The starting design was a 91-residue minibinder that laid its first two helices against its target, subunit IIB of a PTS fructose transporter from Bacillaceae.

Target sequence: MKQFKVLSICGSGTVTSTMVAEKVKEEMALRGISLTTNTGKPTEALSLAQTGQYDVVVHTSPLPEGDYGIPRISSISCLTGIGEEEFFDEVEETLKSLS

Starting binder: SNSSEDKDDDEGIKLLKKIVDLLKKDFRGMKKDAEKGDDDDKDELKSLLKEYVEMWIGVFLKLVKKFGLDPDSERVKELLDEIEKLKDEVN

Co-folded model of the target and the binder:
Amino acid sequence: MKQFKVLSICGSGTVTSTMVAEKVKEEMALRGISLTTNTGKPTEALSLAQTGQYDVVVHTSPLPEGDYGIPRISSISCLTGIGEEEFFDEVEETLKSLS
Amino acid sequence: SNSSEDKDDDEGIKLLKKIVDLLKKDFRGMKKDAEKGDDDDKDELKSLLKEYVEMWIGVFLKLVKKFGLDPDSERVKELLDEIEKLKDEVN
Repeated sequence: MKQFKVLSICGSGTVTSTMVAEKVKEEMALRGISLTTNTGKPTEALSLAQTGQYDVVVHTSPLPEGDYGIPRISSISCLTGIGEEEFFDEVEETLKSLS
Repeated sequence: SNSSEDKDDDEGIKLLKKIVDLLKKDFRGMKKDAEKGDDDDKDELKSLLKEYVEMWIGVFLKLVKKFGLDPDSERVKELLDEIEKLKDEVN
């Protein structure tokens, strides 16, 4: 099975991005999808995405404009509880499209 | 101390407080990074920081609706004021 790499971004790079990364990893594992996560700040998100090391960005903060080269999915629903299932569905569909 | 409706409102307020606390921690880290650049970089990072706070004001109001809280109640207004004060810190 392919192991995906997810970049989780929030304003501080640690607080909400870590929560989201843990939720995404856990929920995708329940759906049979293996992944690793890294966290980061909005100011480093573009350069990290451009390394080619990540399959998708999930983010609770706004992101600077630029060509990320990979899909970006808002993860605010993980914090609010509104639309959380749809968020996980979108992550799953995105990752499955890469395999 | 005798109303289940007050207890349900208390749970919504507790969840909003936890979210505001997370936002404050996230904001402090982002603000610290914004303060490290030279003057031109600081202006760009301040704009992103303002956008972040404005986004969270919108999220907060959606959660008030989701939790069935009165947006005009003193408890909700106090929490929203905490978020809006973060905008003043960006300036």

Helix 1 lay across the target's Cys10–Gly11–Ser12 loop, reaching Val15, Met19 and Lys41. Helix 2 ran from target Thr43 over Pro62 to Ile76, Leu79, Thr80 and Ile82. All structures here were computed, and every binding outcome came from a prediction about the interface, not a measurement. Each trial swapped binder residues in the best design so far.

## Trial 1: Tyr52Phe and Trp56Lys

Tyr52 rested on target Gly11, Ser61 and Pro62, and Trp56 on target Leu79. The predicted outcome was a large loss of affinity. No reliable pose emerged. Putting a charge against a leucine seemed costlier than removing a hydroxyl, but the pair could not settle that.

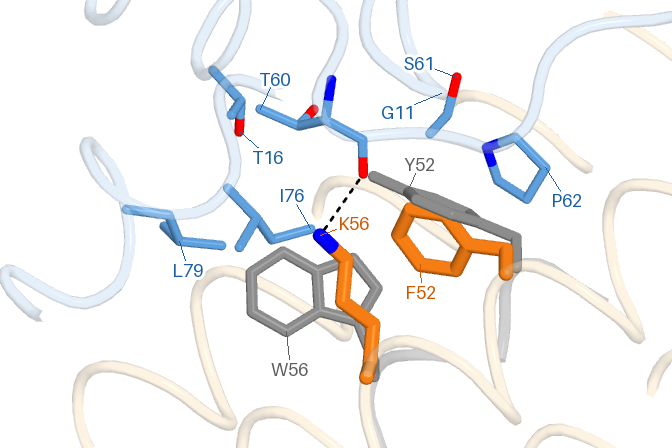
Tyr52Phe and Trp56Lys near target Gly11, Ser61, Pro62 and Leu79, with old side chains gray, new ones orange and target residues blue. Only one of the repeated predictions is pictured each time, with dashes for its possible hydrogen bonds; a bond that most other predictions lack is treated as absent in the text.

## Trial 2: Met30Glu and Leu63Gln

Met30 touched target Gly11, and Leu63 met target Thr80. The effect on modelled binding was a steep reduction. The binder could not be placed with confidence, perhaps because both swaps brought polar groups into hydrophobic contacts.

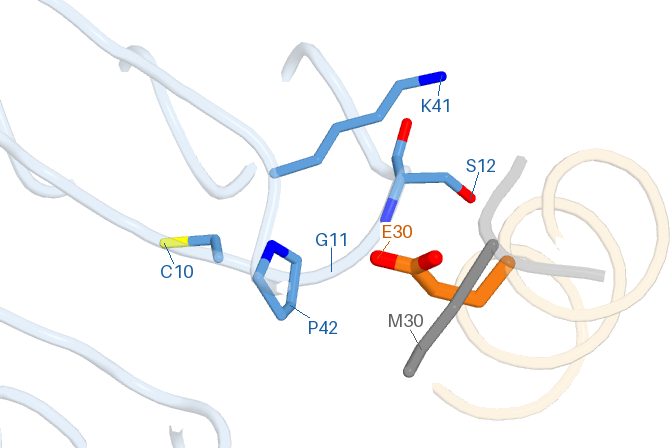
Met30Glu near target Gly11, Ser12 and Pro42.

## Trial 3: Asp26Asn and Val59Trp

Asp26 nestled against the target's Cys10 loop, hydrogen-bonding to Ser12 and the backbone of Gly11 and Ser12. Val59 touched target Ile76. The variant was predicted to underperform the starting design badly. Its pose was uncertain; either the lost charge or the bulky indole could have been responsible.

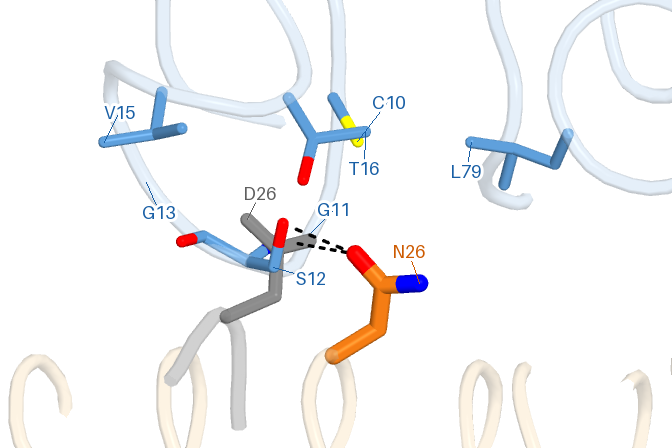
Asp26Asn beside target Cys10, Gly11 and Ser12.

## Trial 4: Asp33Glu and Leu48Phe

Asp33 formed a salt bridge with target Lys41, while Leu48 lay on target Pro62 and Pro64. The prediction for this pair was a loss of affinity. With no dependable pose, the cause was unclear, though both swaps added bulk.

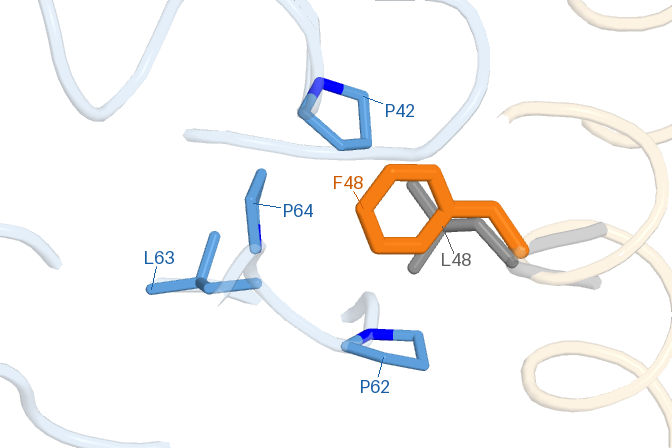
Leu48Phe near target Pro62, Leu63 and Pro64.

## Trial 5: Asp33Glu

Here only Asp33, the partner of target Lys41, was swapped. The computed effect was a reduction in binding. Glu33 kept the salt bridge, and new contacts even appeared with target Gly11, Thr80 and Ile82, so the contacts did not explain the loss. The shorter acid may simply have suited the spacing.

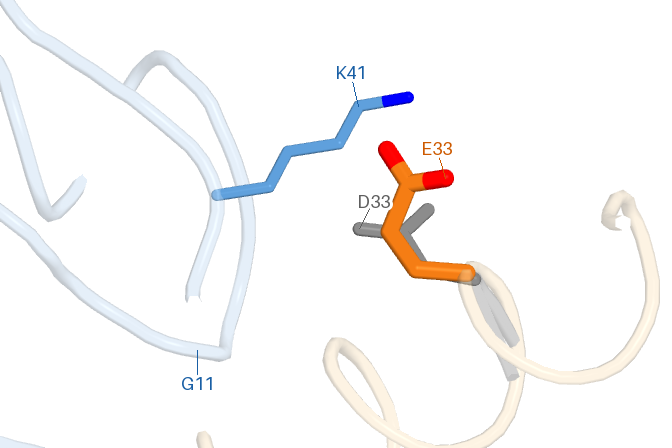
Asp33Glu near target Lys41 and Gly11, with the old binder laid onto the new pose.

## Trial 6: Met30Asn and Glu51Gln

Met30 covered target Gly11, and Glu51 leaned on target Pro62. Predicted binding fell far short of the best design so far. No convincing pose was found. A short amide probably covered the glycine poorly, although the lost charge at 51 could also have mattered.

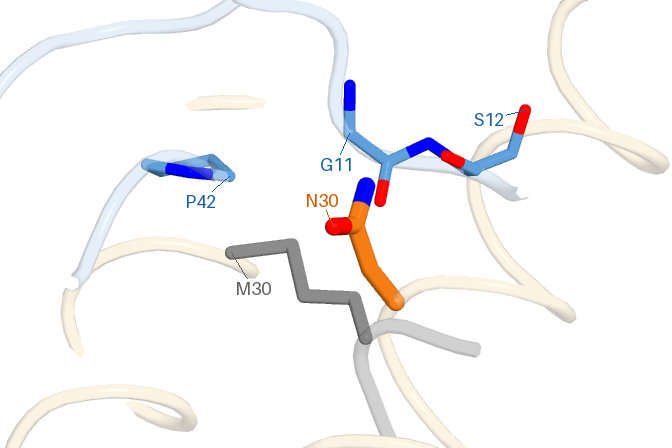
Met30Asn near target Gly11, Ser12 and Pro42.

## Trial 7: Met30Asn and Tyr52Lys

Both old residues touched target Gly11, and Tyr52 also reached target Ser61 and Pro62. A large loss of affinity was predicted. The pose was again unresolved, plausibly because two neighbouring packing surfaces had turned polar together.

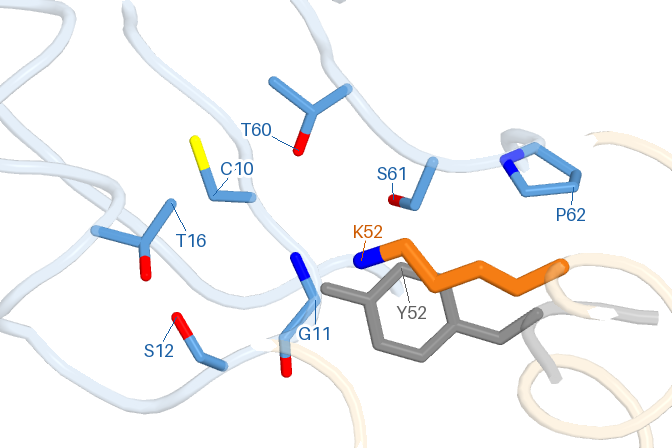
Tyr52Lys near target Gly11, Ser61 and Pro62.

## Trial 8: Ile19Thr and Tyr52Phe

Ile19 only grazed target Leu79, while Tyr52 spanned target Gly11, Ser61 and Pro62. The predicted effect on binding was roughly neutral, and neither swap was kept. Thr19 stayed marginal, and Phe52 held Ser61 and Pro62 but let go of Gly11. Binder Lys25 gained a contact with target Val15, and binder Asp26 a hydrogen bond to target Thr16. The hydroxyl looked dispensable, casting suspicion on Trp56Lys in trial 1.

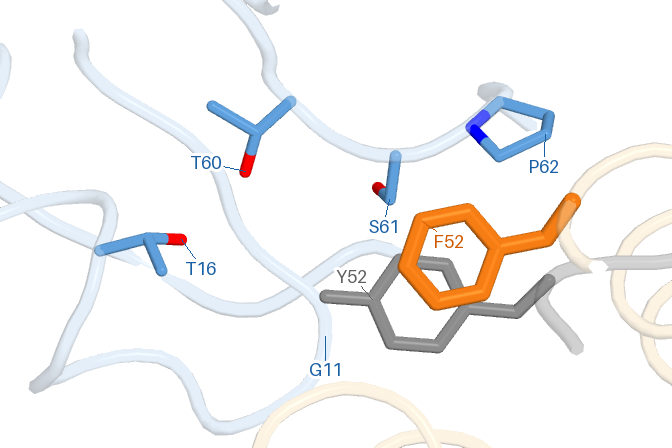
Tyr52Phe near target Gly11, Ser61 and Pro62.

## Trial 9: Asp26Tyr and Lys66Arg

Asp26 hydrogen-bonded to the target's Gly11 and Ser12, and Lys66 lay against target Ile82. The variant was computed to bind far less well than the starting design. It had no trustworthy pose. Exchanging a small carboxylate for a ring seemed a likelier cause than exchanging one base for another.

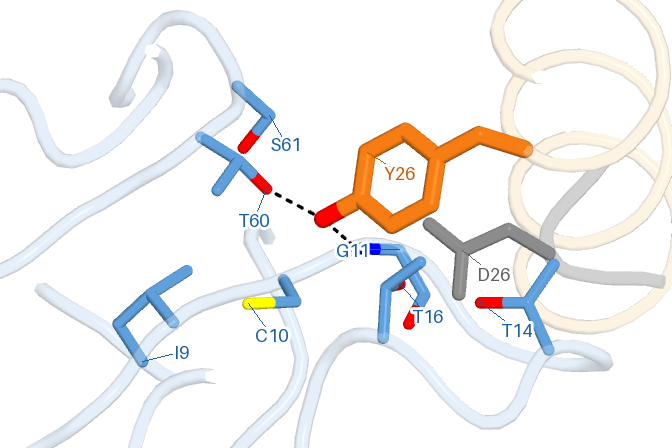
Asp26Tyr near target Cys10, Gly11 and Thr16.

## Trial 10: Asp26Tyr and Glu51Ala

Asp26, at the target's Cys10 loop, was now swapped together with Glu51, which touched target Pro62. The predicted outcome was a severe loss of affinity. Again the placement was uncertain. A similar loss with a different companion swap pointed toward Tyr26, without isolating it.

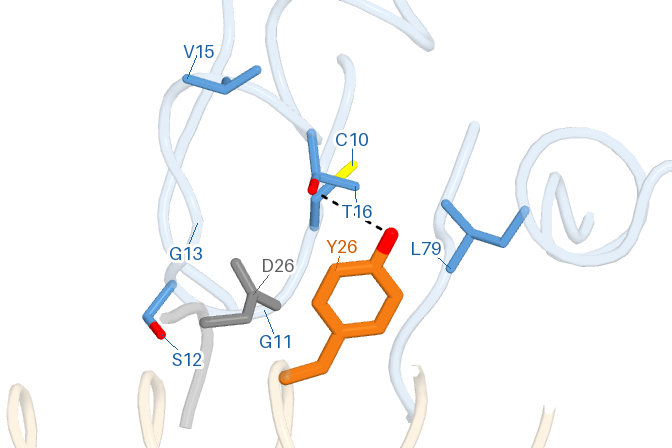
Asp26Tyr beside target Cys10, Gly11 and Ser12.

## Trial 11: Tyr52Ala and Leu63Phe

Tyr52 covered target Gly11, Ser61 and Pro62, and Leu63 touched target Thr80. The effect on predicted binding was a sharp reduction. No firm pose resulted. Alanine may have left a hollow, or phenylalanine may have crowded the threonine.

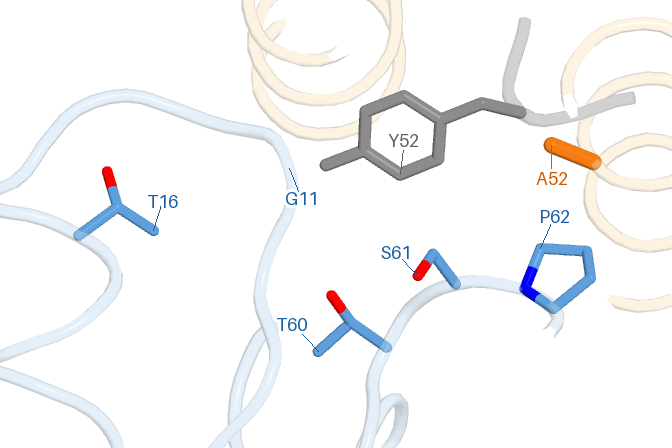
Tyr52Ala near target Gly11, Ser61 and Pro62.

## Trial 12: Leu22Met and Met30Trp

Leu22 sat on target Val15 and Met19, and Met30 on target Gly11. Modelled binding paralleled the best design so far, which stayed in place. Met22 traded target Met19 for Thr16. Trp30 spread from Gly11 onto target Pro42, Ser61 and Pro62, while binder Leu45 lost target Thr43. Position 30 apparently had room for a larger hydrophobe, with no net benefit in this pair.

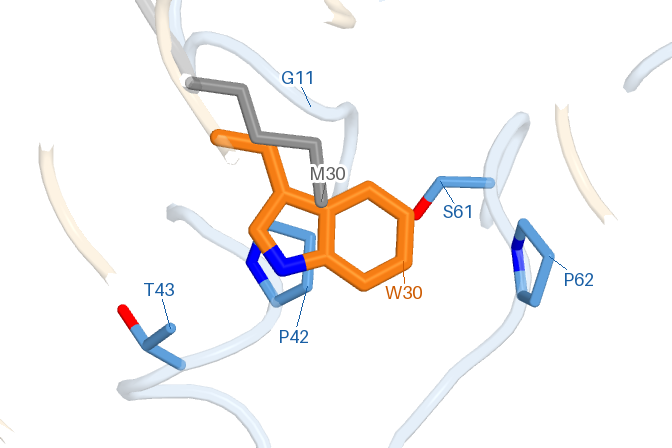
Met30Trp near target Gly11, Pro42, Ser61 and Pro62.

## Trial 13: Leu15His and Leu63Met

Leu15 had no lasting target contact, and Leu63 touched target Thr80. The prediction was a gain of affinity, and both swaps were carried forward. His15 hydrogen-bonded to the Thr80 backbone, and Met63 kept the packing there. Binder Ile19 settled onto target Leu79, and binder Lys25 onto target Val15. The new hydrogen bond or the flexible methionine could have helped; neither was tested alone.

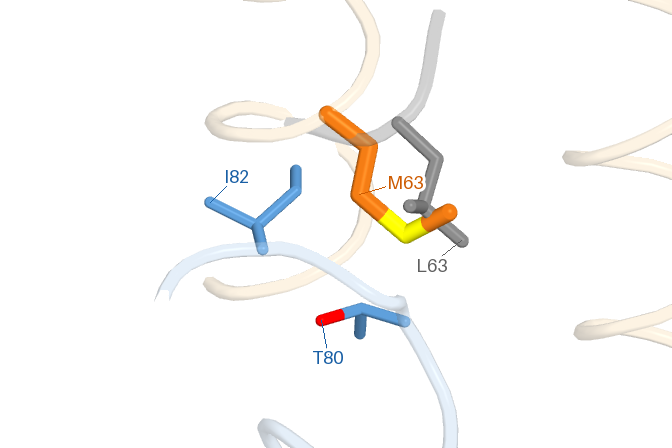
Leu63Met near target Thr80 and Ile82.

## Trial 14: Asp26His and Glu51Leu

Asp26 still hydrogen-bonded to target Gly11 and Ser12, and Glu51 touched target Pro62. The computed effect was a large reduction in binding. Leu51 kept Pro62, but His26 shifted to target Ser12, Thr16 and Leu79, hydrogen-bonding only to Thr16. The new contacts of binder Ile19 and Lys25 vanished. Losing the loop hydrogen bonds was the likelier cause, since backbone amides favor an acceptor such as carboxylate.

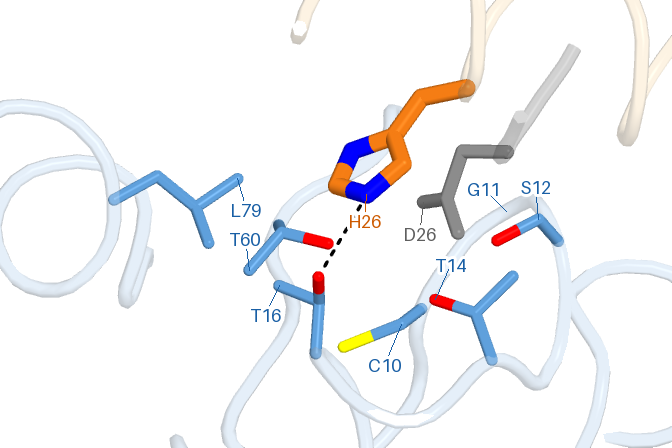
Asp26His near target Ser12, Thr16 and Leu79.

## Trial 15: Tyr52Phe

In the current design, Tyr52 touched only target Ser61 and Pro62. The variant was predicted to outperform the best design so far, and replaced it. Phe52 kept both contacts, while binder Asp26 lost its hydrogen bond to the target's Gly11 backbone, so the contacts offered no explanation. Perhaps the hydroxyl had been costly to bury. In trial 8, Thr19 or the different background may have masked the benefit.

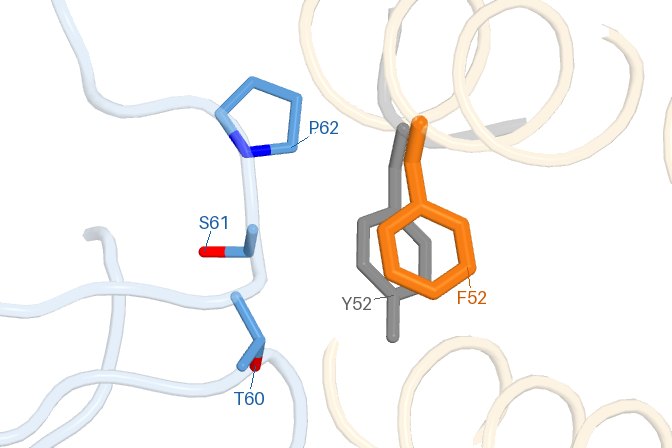
Tyr52Phe near target Thr60, Ser61 and Pro62.

## Trial 16: Leu45Ile and Leu61Asn

Leu45 touched target Thr43, and Leu61 made no persistent target contact. The predicted outcome was essentially no change in affinity, and the swaps were dropped. Ile45 retained Thr43 and Asn61 stayed off the interface, suggesting that either aliphatic isomer served at 45.

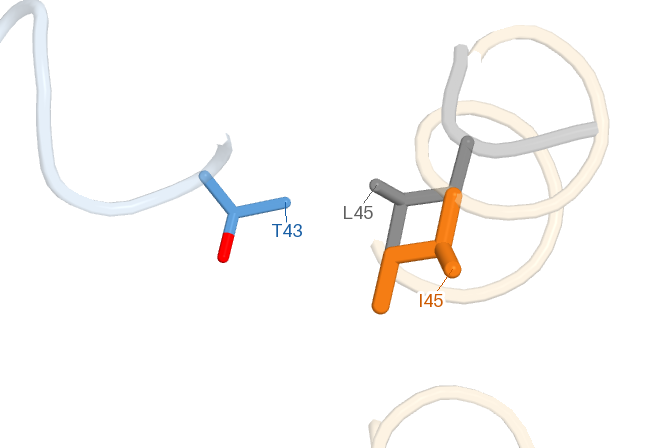
Leu45Ile beside target Thr43.

## Trial 17: Lys25Ile and Lys87Arg

Lys25 now only brushed target Ser12, and Lys87, on helix 3, had no steady partner on the target. The effect on modelled binding was an improvement, and both swaps were kept. Neither new residue added a contact, and binder Asp26 lost a hydrogen bond to target Thr16. The gain went unexplained, though an indirect effect on the binder's helices was possible.

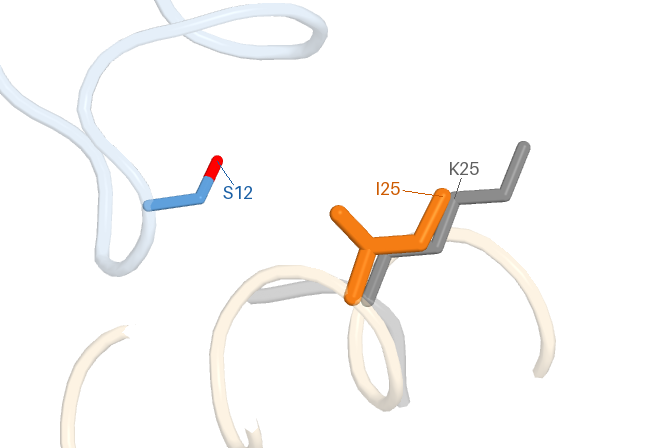
Lys25Ile near target Ser12.

## Trial 18: Ser4Pro and Trp56Lys

Ser4 made no regular target contact, whereas Trp56 lay on target Ile76 and Leu79. Predicted binding fell far below the best design so far. Pro4 stayed off the interface. Lys56 gave up the hydrophobic patch for a hydrogen bond to the target's Thr60 backbone, and binder Leu22 lost target Met19. Together with trial 1, this suggested that the indole's packing mattered, though the swap was never made alone.

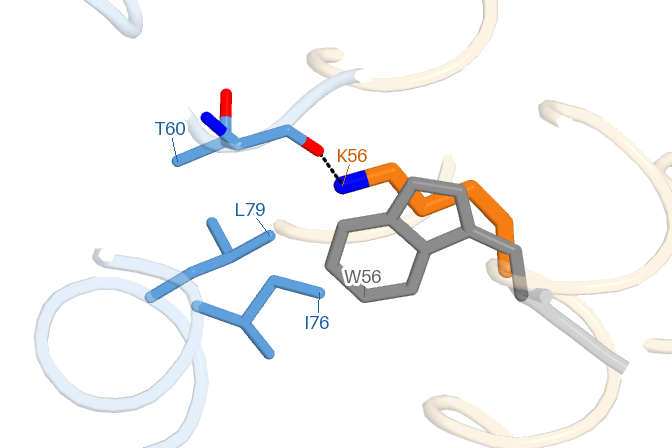
Trp56Lys near target Thr60, Ile76 and Leu79.

## The final design

The best design overall came from trial 17 and carried Leu15His, Lys25Ile, Tyr52Phe, Leu63Met and Lys87Arg. It was predicted to bind far better than the start, with a confidently modelled interface.

Final binder: SNSSEDKDDDEGIKHLKKIVDLLKIDFRGMKKDAEKGDDDDKDELKSLLKEFVEMWIGVFLKMVKKFGLDPDSERVKELLDEIEKLRDEVN

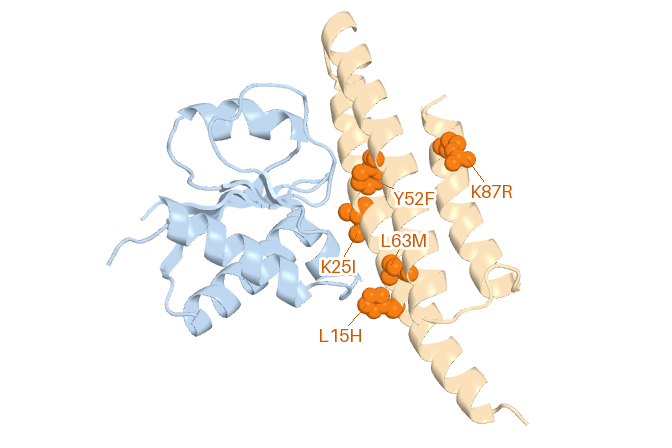
The final complex, with the target pale blue, the binder pale orange and side chains that differ from the start as orange spheres.

For this target, the predictions favored short acids at two binder positions: Asp26, hydrogen-bonding to the target's Ser12 loop, and Asp33, paired with target Lys41. Between them, position 30 suited a sizeable hydrophobe over target Gly11.

Most of the remaining interface was hydrophobic. Binder Leu48, Phe52 and Met55 gathered around target Pro62, with phenylalanine preferred to tyrosine at 52. Binder Ile19, Trp56 and Val59 covered the target's Ile76–Leu79 patch, while Met63, Lys66 and Phe67 met target Ile82. Binder His15 added hydrogen bonds to the backbone of target Leu79 and Thr80.

The predictions argued against lengthening Asp33. Less certainly, because those swaps came in pairs, they argued against replacing Asp26, putting polar side chains at 30 or 63, putting lysine at 52 or 56, and shrinking the ring at 52 to alanine.